The target is a TIGR04076 family protein.

Target sequence: MILIRGELHQSPMSEDRCIRDEPWHVECCVKSQTGHCAAGHKEGDEILFTEQEVKGRICISALYSMVPKVYAMIYNARFPWLKDQCVATHTCPDGLNPVTFELVRRNPVRE

Starting minibinder sequence: GGSSGDDEAEAAMARFVMANINEMLRLMAAILKYQGDKLSKKKRRKYMQRYEQYRDKAHAMEASGDATPEELMKLYDEMFMFFKKMIKAIFQ

Predicted complex (target, then binder):
């Protein structure tokens, strides 16, 4: 047994399995909102994006505006404006009552 | 108002779609810069050229002020199909 990135692994036995990097999951959380959101978003609302599905309730206009970014995050894209490549923000298109989402990608252990 | 409200709604929709086109262009550029080396040199050149064509088309449509929401959504759809192709080529 050996530790890799704080996880306990069976050294040769683990290598017998077909282990592939999984696409990332992106956890989306409402970080802030100003004024009245017509879709009813509140701080702490959570949405989960995977390659196959969206779990949770999200404003359709916000969803439309974030899908390319989320899709790219699922596949480990890197963006020069982010200090942490796993954490992005996204503000919905409502200029009067904006909702800001935090997008955090979660990944299987990688080298 | 009535007729003025319809023009404002169409203009607002066009601005909304154009903003999403520009965001996708920003994402394409970043992906090609940071992860484009995962493509062959030939494919990277082709994808960079297609990115530039979409950028130039979007820029021209924005500058003209004449693009309808429907025309912009069609461009967005074409760009997103390419965006997915680019992502698959880099990741898979």

All structures and binding effects described here are computed predictions that only experiments could confirm.

The first variant combines p.Leu27Gln and p.Phe80Leu, and it is predicted to diminish binding sharply. In the starting design, which remains the parent, Leu27 on helix 1 rests against target Pro68, Lys69, Phe79 and Trp81, while Phe80 on helix 3 meets target Val67 and Pro68. The variant cannot be placed reliably on the target. A polar amide and a smaller side chain probably cover this largely nonpolar surface poorly, although their effects cannot be separated.

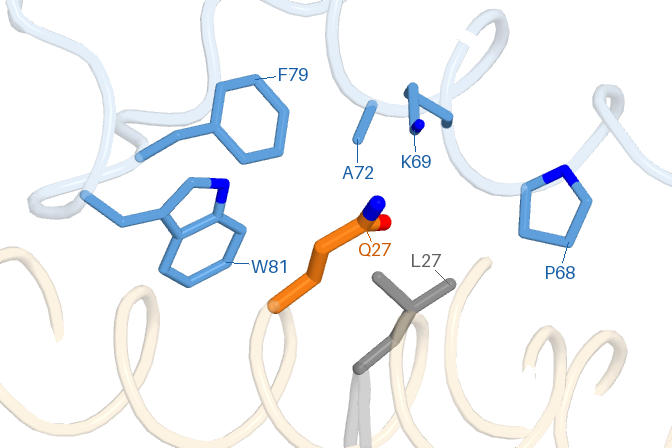
The p.Leu27Gln site, with the old side chain in gray, the new one in orange, and target Pro68, Lys69, Phe79 and Trp81 in blue. Throughout, dashed lines are the polar contacts of just the one model drawn; a bond that most other predictions lack is treated as absent in the text.

With p.Ile87Val and p.Phe91Asn, computed binding is essentially unchanged, and the parent stays. Valine reaches target Tyr71, Ala72 and Tyr75 as isoleucine does, and Asn91 keeps the contact with target Tyr75 while adding Asn76. Elsewhere, binder Lys88 settles against target Tyr75, but binder Gln35 loses its hydrogen bond to the target's Asn76 backbone. These gains and losses may cancel.

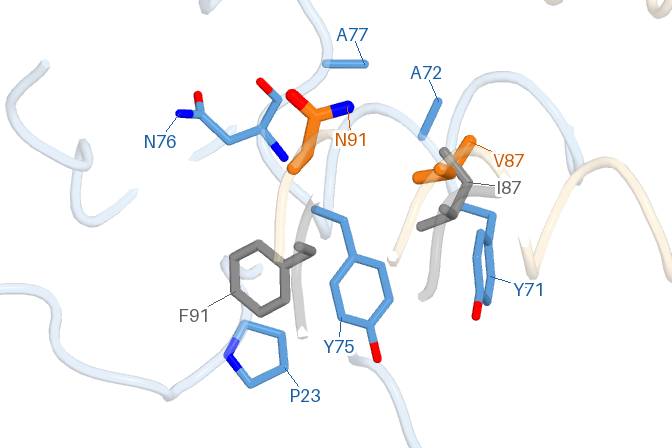
Mutations p.Phe91Asn and p.Ile87Val beside target Tyr71, Ala72, Tyr75 and Asn76.

Pairing p.Phe16Ile with p.Phe91Arg gives a variant that ranks lower and is dropped. The parent's Phe16 lies against target Tyr64 and Pro93, and its Phe91 against target Tyr75. Flat aromatic rings suit tyrosine and proline surfaces, so removing both plausibly costs packing, but the new complex is too uncertain to show what replaces them.

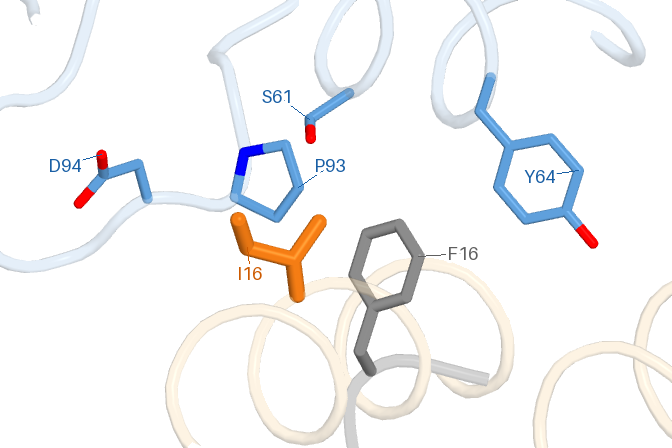
Mutation p.Phe16Ile near target Ser61, Tyr64 and Pro93.

At the same positions, p.Phe16Tyr and p.Phe91Tyr are predicted to be tolerated, without displacing the parent. Binder Tyr16 still touches target Tyr64 and Pro93 and adds a hydrogen bond to the Ser61 backbone. Binder Tyr91 extends from target Tyr75 to Asn76 and Ala77. A new hydrogen bond need not bring a net gain, since both partners must give up bonds to water.

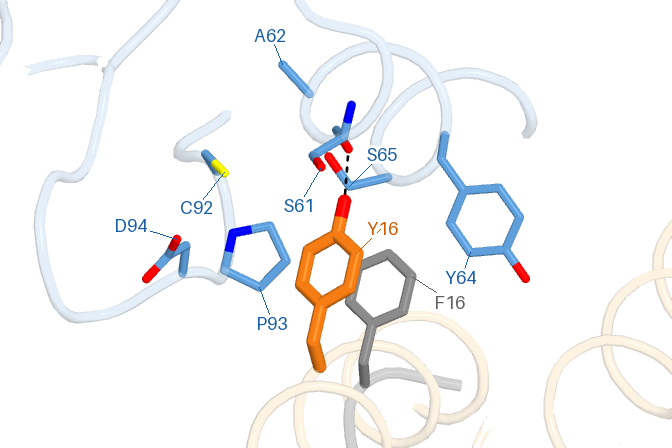
The p.Phe16Tyr site with target Ser61, Tyr64, Ser65 and Pro93.

Next come p.Asn20Tyr and p.Leu27Trp, which rank level with the parent and are not kept. Binder residue 20 retains target Ser65 but trades Tyr64 for His90 and Pro93, while residue 27 gives up target Pro68. The whole binder shifts: its Phe16 leaves target Tyr64, its Met73 and Tyr76 form new contacts with that residue, and its Gln92 reaches target Tyr75. The larger rings seem to rearrange the interface without improving the fit.

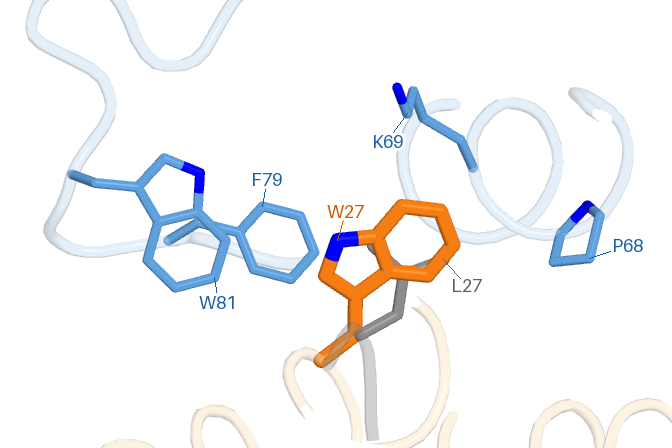
Mutation p.Leu27Trp among target Pro68, Lys69, Phe79 and Trp81.

When p.Met73Phe and p.Phe83Val are introduced, the modelled interface deteriorates, so the parent stands. Its Met73 only grazes target Tyr64, whereas its Phe83 covers target Pro68 and Ala72. No dependable arrangement emerges for the variant. Valine may be too short to fill the ring's space, or the added bulk at position 73 may interfere.

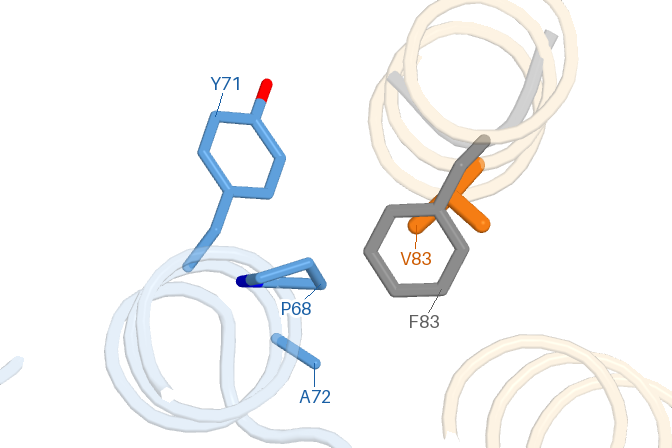
Mutation p.Phe83Val opposite target Pro68, Tyr71 and Ala72.

On its own, p.Ile87Val is predicted to boost binding, and this variant becomes the parent. The shorter side chain keeps target Ala72 and Tyr75 but loses Tyr71 in this model, and binder Lys88 again comes to rest on target Tyr75. Trimming the residue may let the neighboring part of the helix settle. The comparison also suggests that p.Phe91Asn offsets this benefit in the earlier pair.

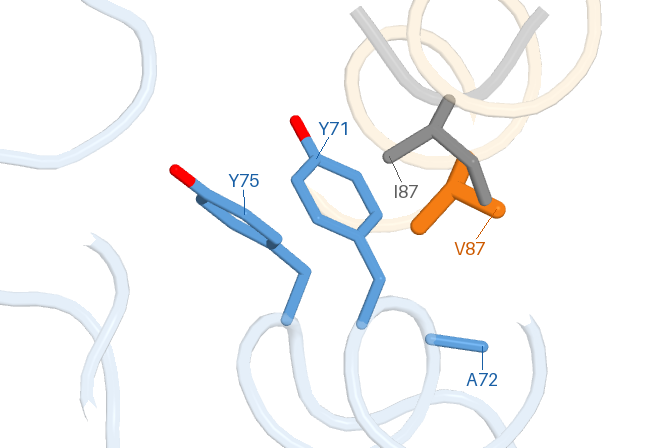
The p.Ile87Val site with target Tyr71, Ala72 and Tyr75.

Adding p.Tyr34Met and p.Lys84Met makes computed binding go up substantially, and both are carried forward. Binder Met34 touches target Arg78 as well as Pro80, and Met84 takes over lysine's contact with target Tyr71. Binder Ala19 now meets target Pro93, binder Tyr76 forms a hydrogen bond to the target's Tyr64 backbone, and binder Lys38 no longer sits near the similarly charged target Arg78. Flexible, uncharged methionine may mold well to these surfaces, and reduced repulsion could help, but neither mutation can be credited alone.

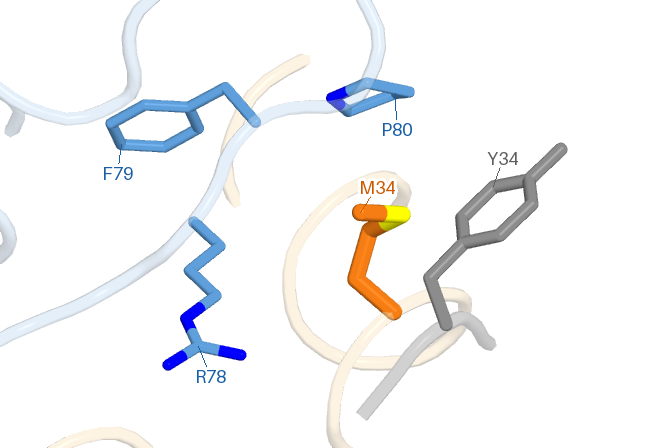
Mutation p.Tyr34Met alongside target Arg78, Phe79 and Pro80.

The variant carrying p.Asp7Glu and p.Lys88Arg ranks about the same as this parent and is set aside. Binder position 7 makes no lasting contact with either side chain. Arg88 preserves lysine's packing against target Tyr75, adds a hydrogen bond to it and reaches target Tyr71, yet these contacts bring the pair no evident advantage.

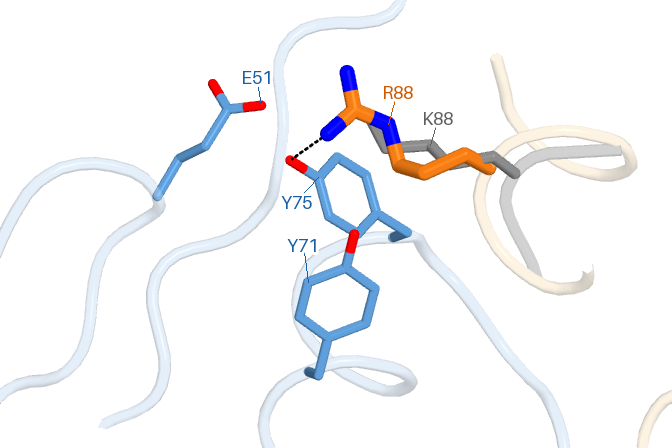
Mutation p.Lys88Arg with target Glu51, Tyr71 and Tyr75.

Together, p.Phe80Tyr and p.Val87Met leave predicted binding roughly where it is, and neither is adopted. Binder Tyr80 lacks phenylalanine's steady contacts with target Val67 and Pro68, and Met87 touches target Tyr71 and Ala72 but no longer Tyr75. Binder Met24 and Ile31 also lose some packing, and Tyr76 loses its hydrogen bond. The contacts do not explain why the variant holds its rank.

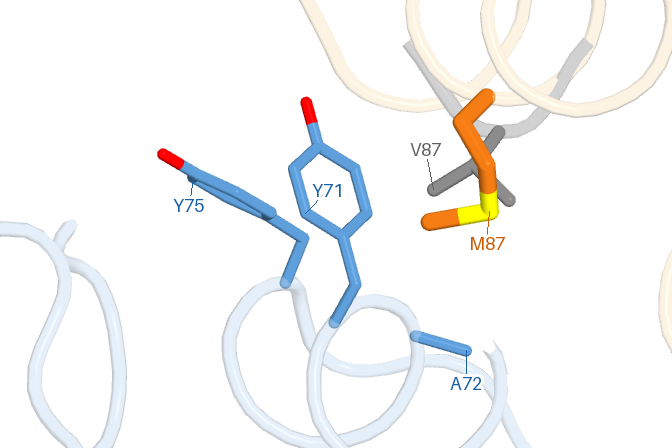
The p.Val87Met site facing target Tyr71, Ala72 and Tyr75.

The combination of p.Arg26Glu and p.Gln35Val is predicted to be severely damaging and is discarded. The parent's Arg26 sits near positively charged target Lys69, so reversing its charge could look attractive, but it also leans on target Trp81, and glutamate engages neither. The parent's Gln35 forms hydrogen bonds to the target backbone at Asn76 and Arg78, which a valine side chain cannot do. Both mutations thus remove a hold on the same target loop, a likely reason for the decline.

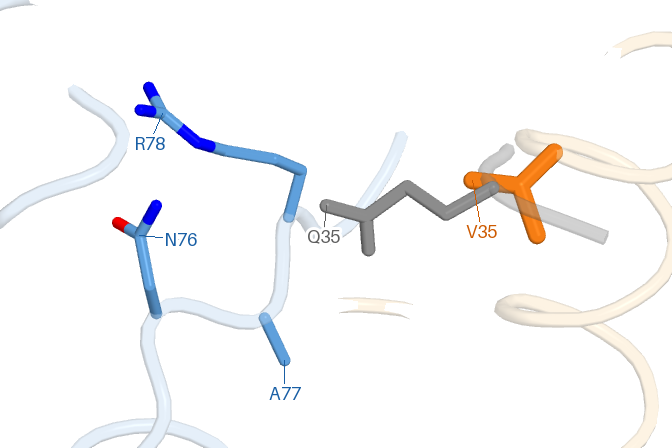
Mutation p.Gln35Val next to target Asn76, Ala77 and Arg78.

With p.Asn20Val and p.Met84Trp, computed binding goes down steeply, leaving the parent in place. Local contacts look intact: Val20 still meets target Tyr64 and Ser65, and Trp84 keeps target Tyr71 and even forms a hydrogen bond with it. However, binder Ala19 loses target Pro93, binder Val87 loses target Ala72, and binder Tyr76 loses its bond to the target backbone. The bulky indole, the branched valine or both may disturb how the helices sit.

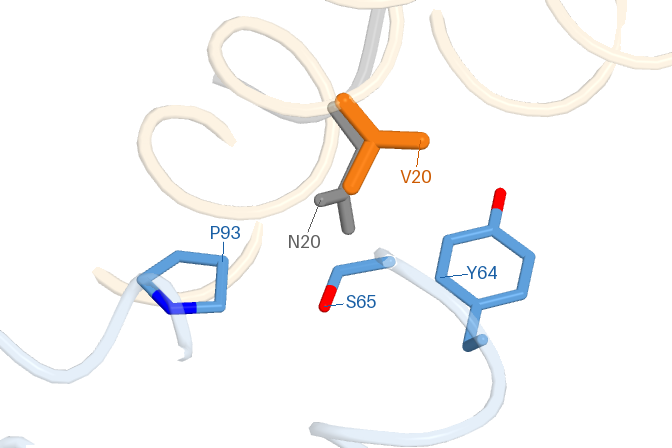
Mutation p.Asn20Val near target Tyr64, Ser65 and Pro93.

A variant with p.Asn20Thr and p.Phe91Asn ranks lower and is not retained. Thr20 keeps asparagine's contacts with target Tyr64 and Ser65, though binder Ala19 again parts from target Pro93. Binder Asn91 gains a hydrogen bond to the target's Tyr75 backbone but loses Ala77. Threonine, like valine, branches close to the backbone and may fit position 20 poorly, although losing the ring at position 91 could also be responsible.

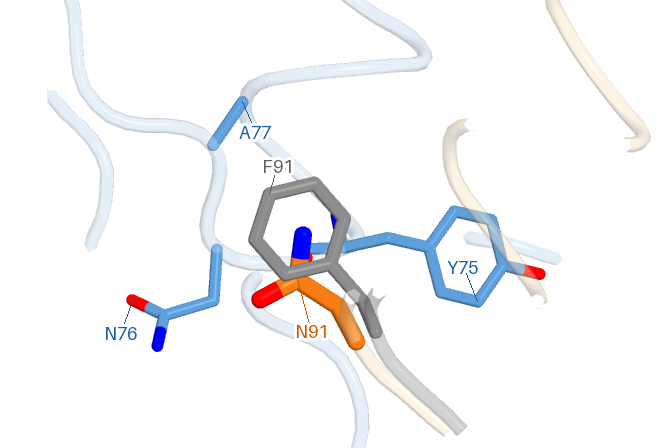
The p.Phe91Asn site with target Tyr75, Asn76 and Ala77.

Introducing p.Ala30Gly with p.Lys88Arg is predicted to be advantageous, giving a new parent. Binder Ala30 presses on target Pro80 and Trp81, whereas glycine only brushes that loop, and binder Met34 now reaches target Phe79. Arg88 keeps target Tyr75 and adds packing and a hydrogen bond with Tyr71. Since p.Lys88Arg shows no advantage alongside p.Asp7Glu, glycine may contribute by making room for the loop, but it is not tested alone.

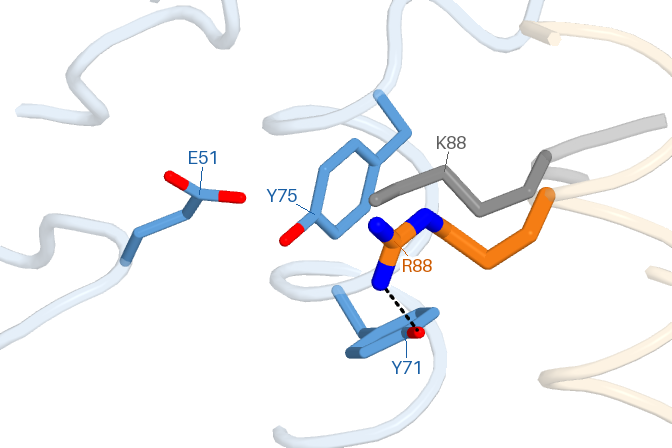
Mutation p.Lys88Arg shown against target Glu51, Tyr71 and Tyr75.

The single mutation p.Met34Leu is predicted to be neutral, so methionine stays. Leucine touches the same target residues, Arg78, Phe79 and Pro80, suggesting that a medium-sized nonpolar side chain matters more here than the sulfur atom.

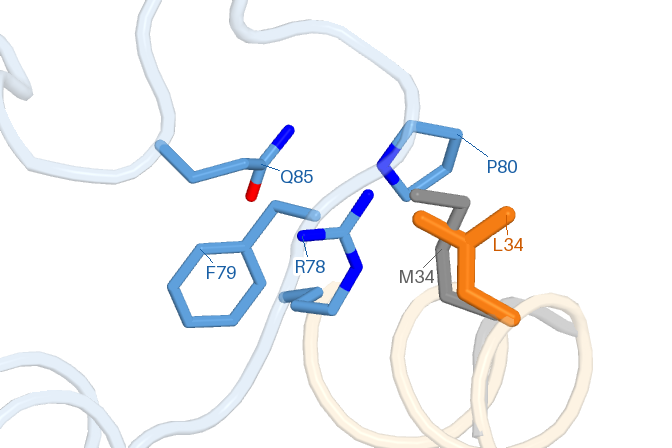
Mutation p.Met34Leu beside target Arg78, Phe79 and Pro80.

With p.Phe83Tyr and p.Phe91His, the ranking hardly moves and the parent is retained. Binder Tyr83 forms a hydrogen bond to the target's Pro68 backbone but loses Ala72. Binder His91 bonds to the target's Tyr75 backbone, while giving up phenylalanine's contacts with target Asp21, Glu22, Pro23 and Asn76. The polar gains appear to balance the lost packing.

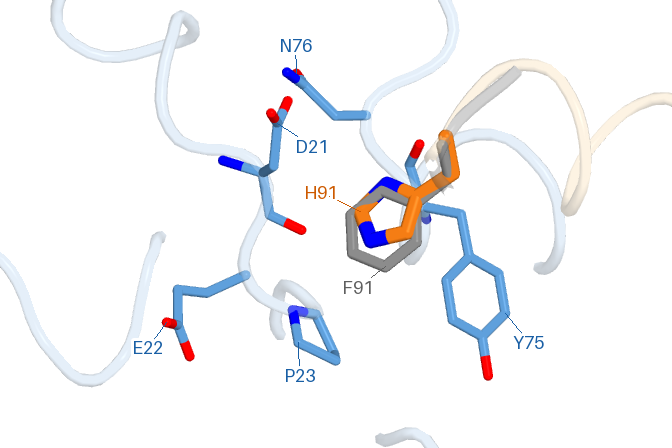
The p.Phe91His site among target Asp21, Glu22, Pro23, Tyr75 and Asn76.

The best design overall carries p.Ala30Gly, p.Tyr34Met, p.Lys84Met, p.Ile87Val and p.Lys88Arg. It ranks far higher than the starting design, and its interface is modelled with confidence.

Final minibinder sequence: GGSSGDDEAEAAMARFVMANINEMLRLMAGILKMQGDKLSKKKRRKYMQRYEQYRDKAHAMEASGDATPEELMKLYDEMFMFFMKMVRAIFQ

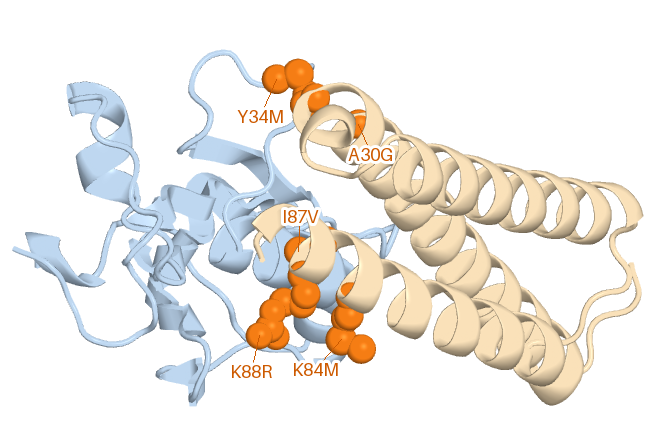
The whole final complex, with the target in pale blue, the binder in pale orange and side chains that differ from the start as orange spheres.

Against this target, the predictions favor a largely nonpolar face built from binder helices 1 and 3, secured by a few polar contacts. On helix 1, they favor an aromatic ring at position 16 for target Tyr64 and Pro93, and asparagine at 20. Hydrophobic residues at 27 and 31, with methionine or leucine at 34, cover the region around target Phe79, with glycine at 30 apparently leaving room. Binder Glu23 forms a salt bridge with target Lys69, binder Arg26 rests on target Trp81, and binder Gln35 bonds to the target loop's backbone.

On helix 3, the favored design places aromatic residues at 76, 80 and 83 along the target helix from Tyr64 to Ala72. Methionine at 84, compact valine at 87 and arginine at 88 gather around target Tyr71 and Tyr75, while position 91 seems best served by a ring.

The predictions argue against stripping rings from binder positions 16, 80, 83 and 91, making 27 polar, removing the loop contacts of 26 and 35, or placing valine or threonine at 20 or tryptophan at 84. Each of these cautions comes from paired mutations, so the share of any one position remains uncertain. Extra hydrogen bonds alone are a poor guide to predicted binding here, and are best weighed against the packing lost elsewhere.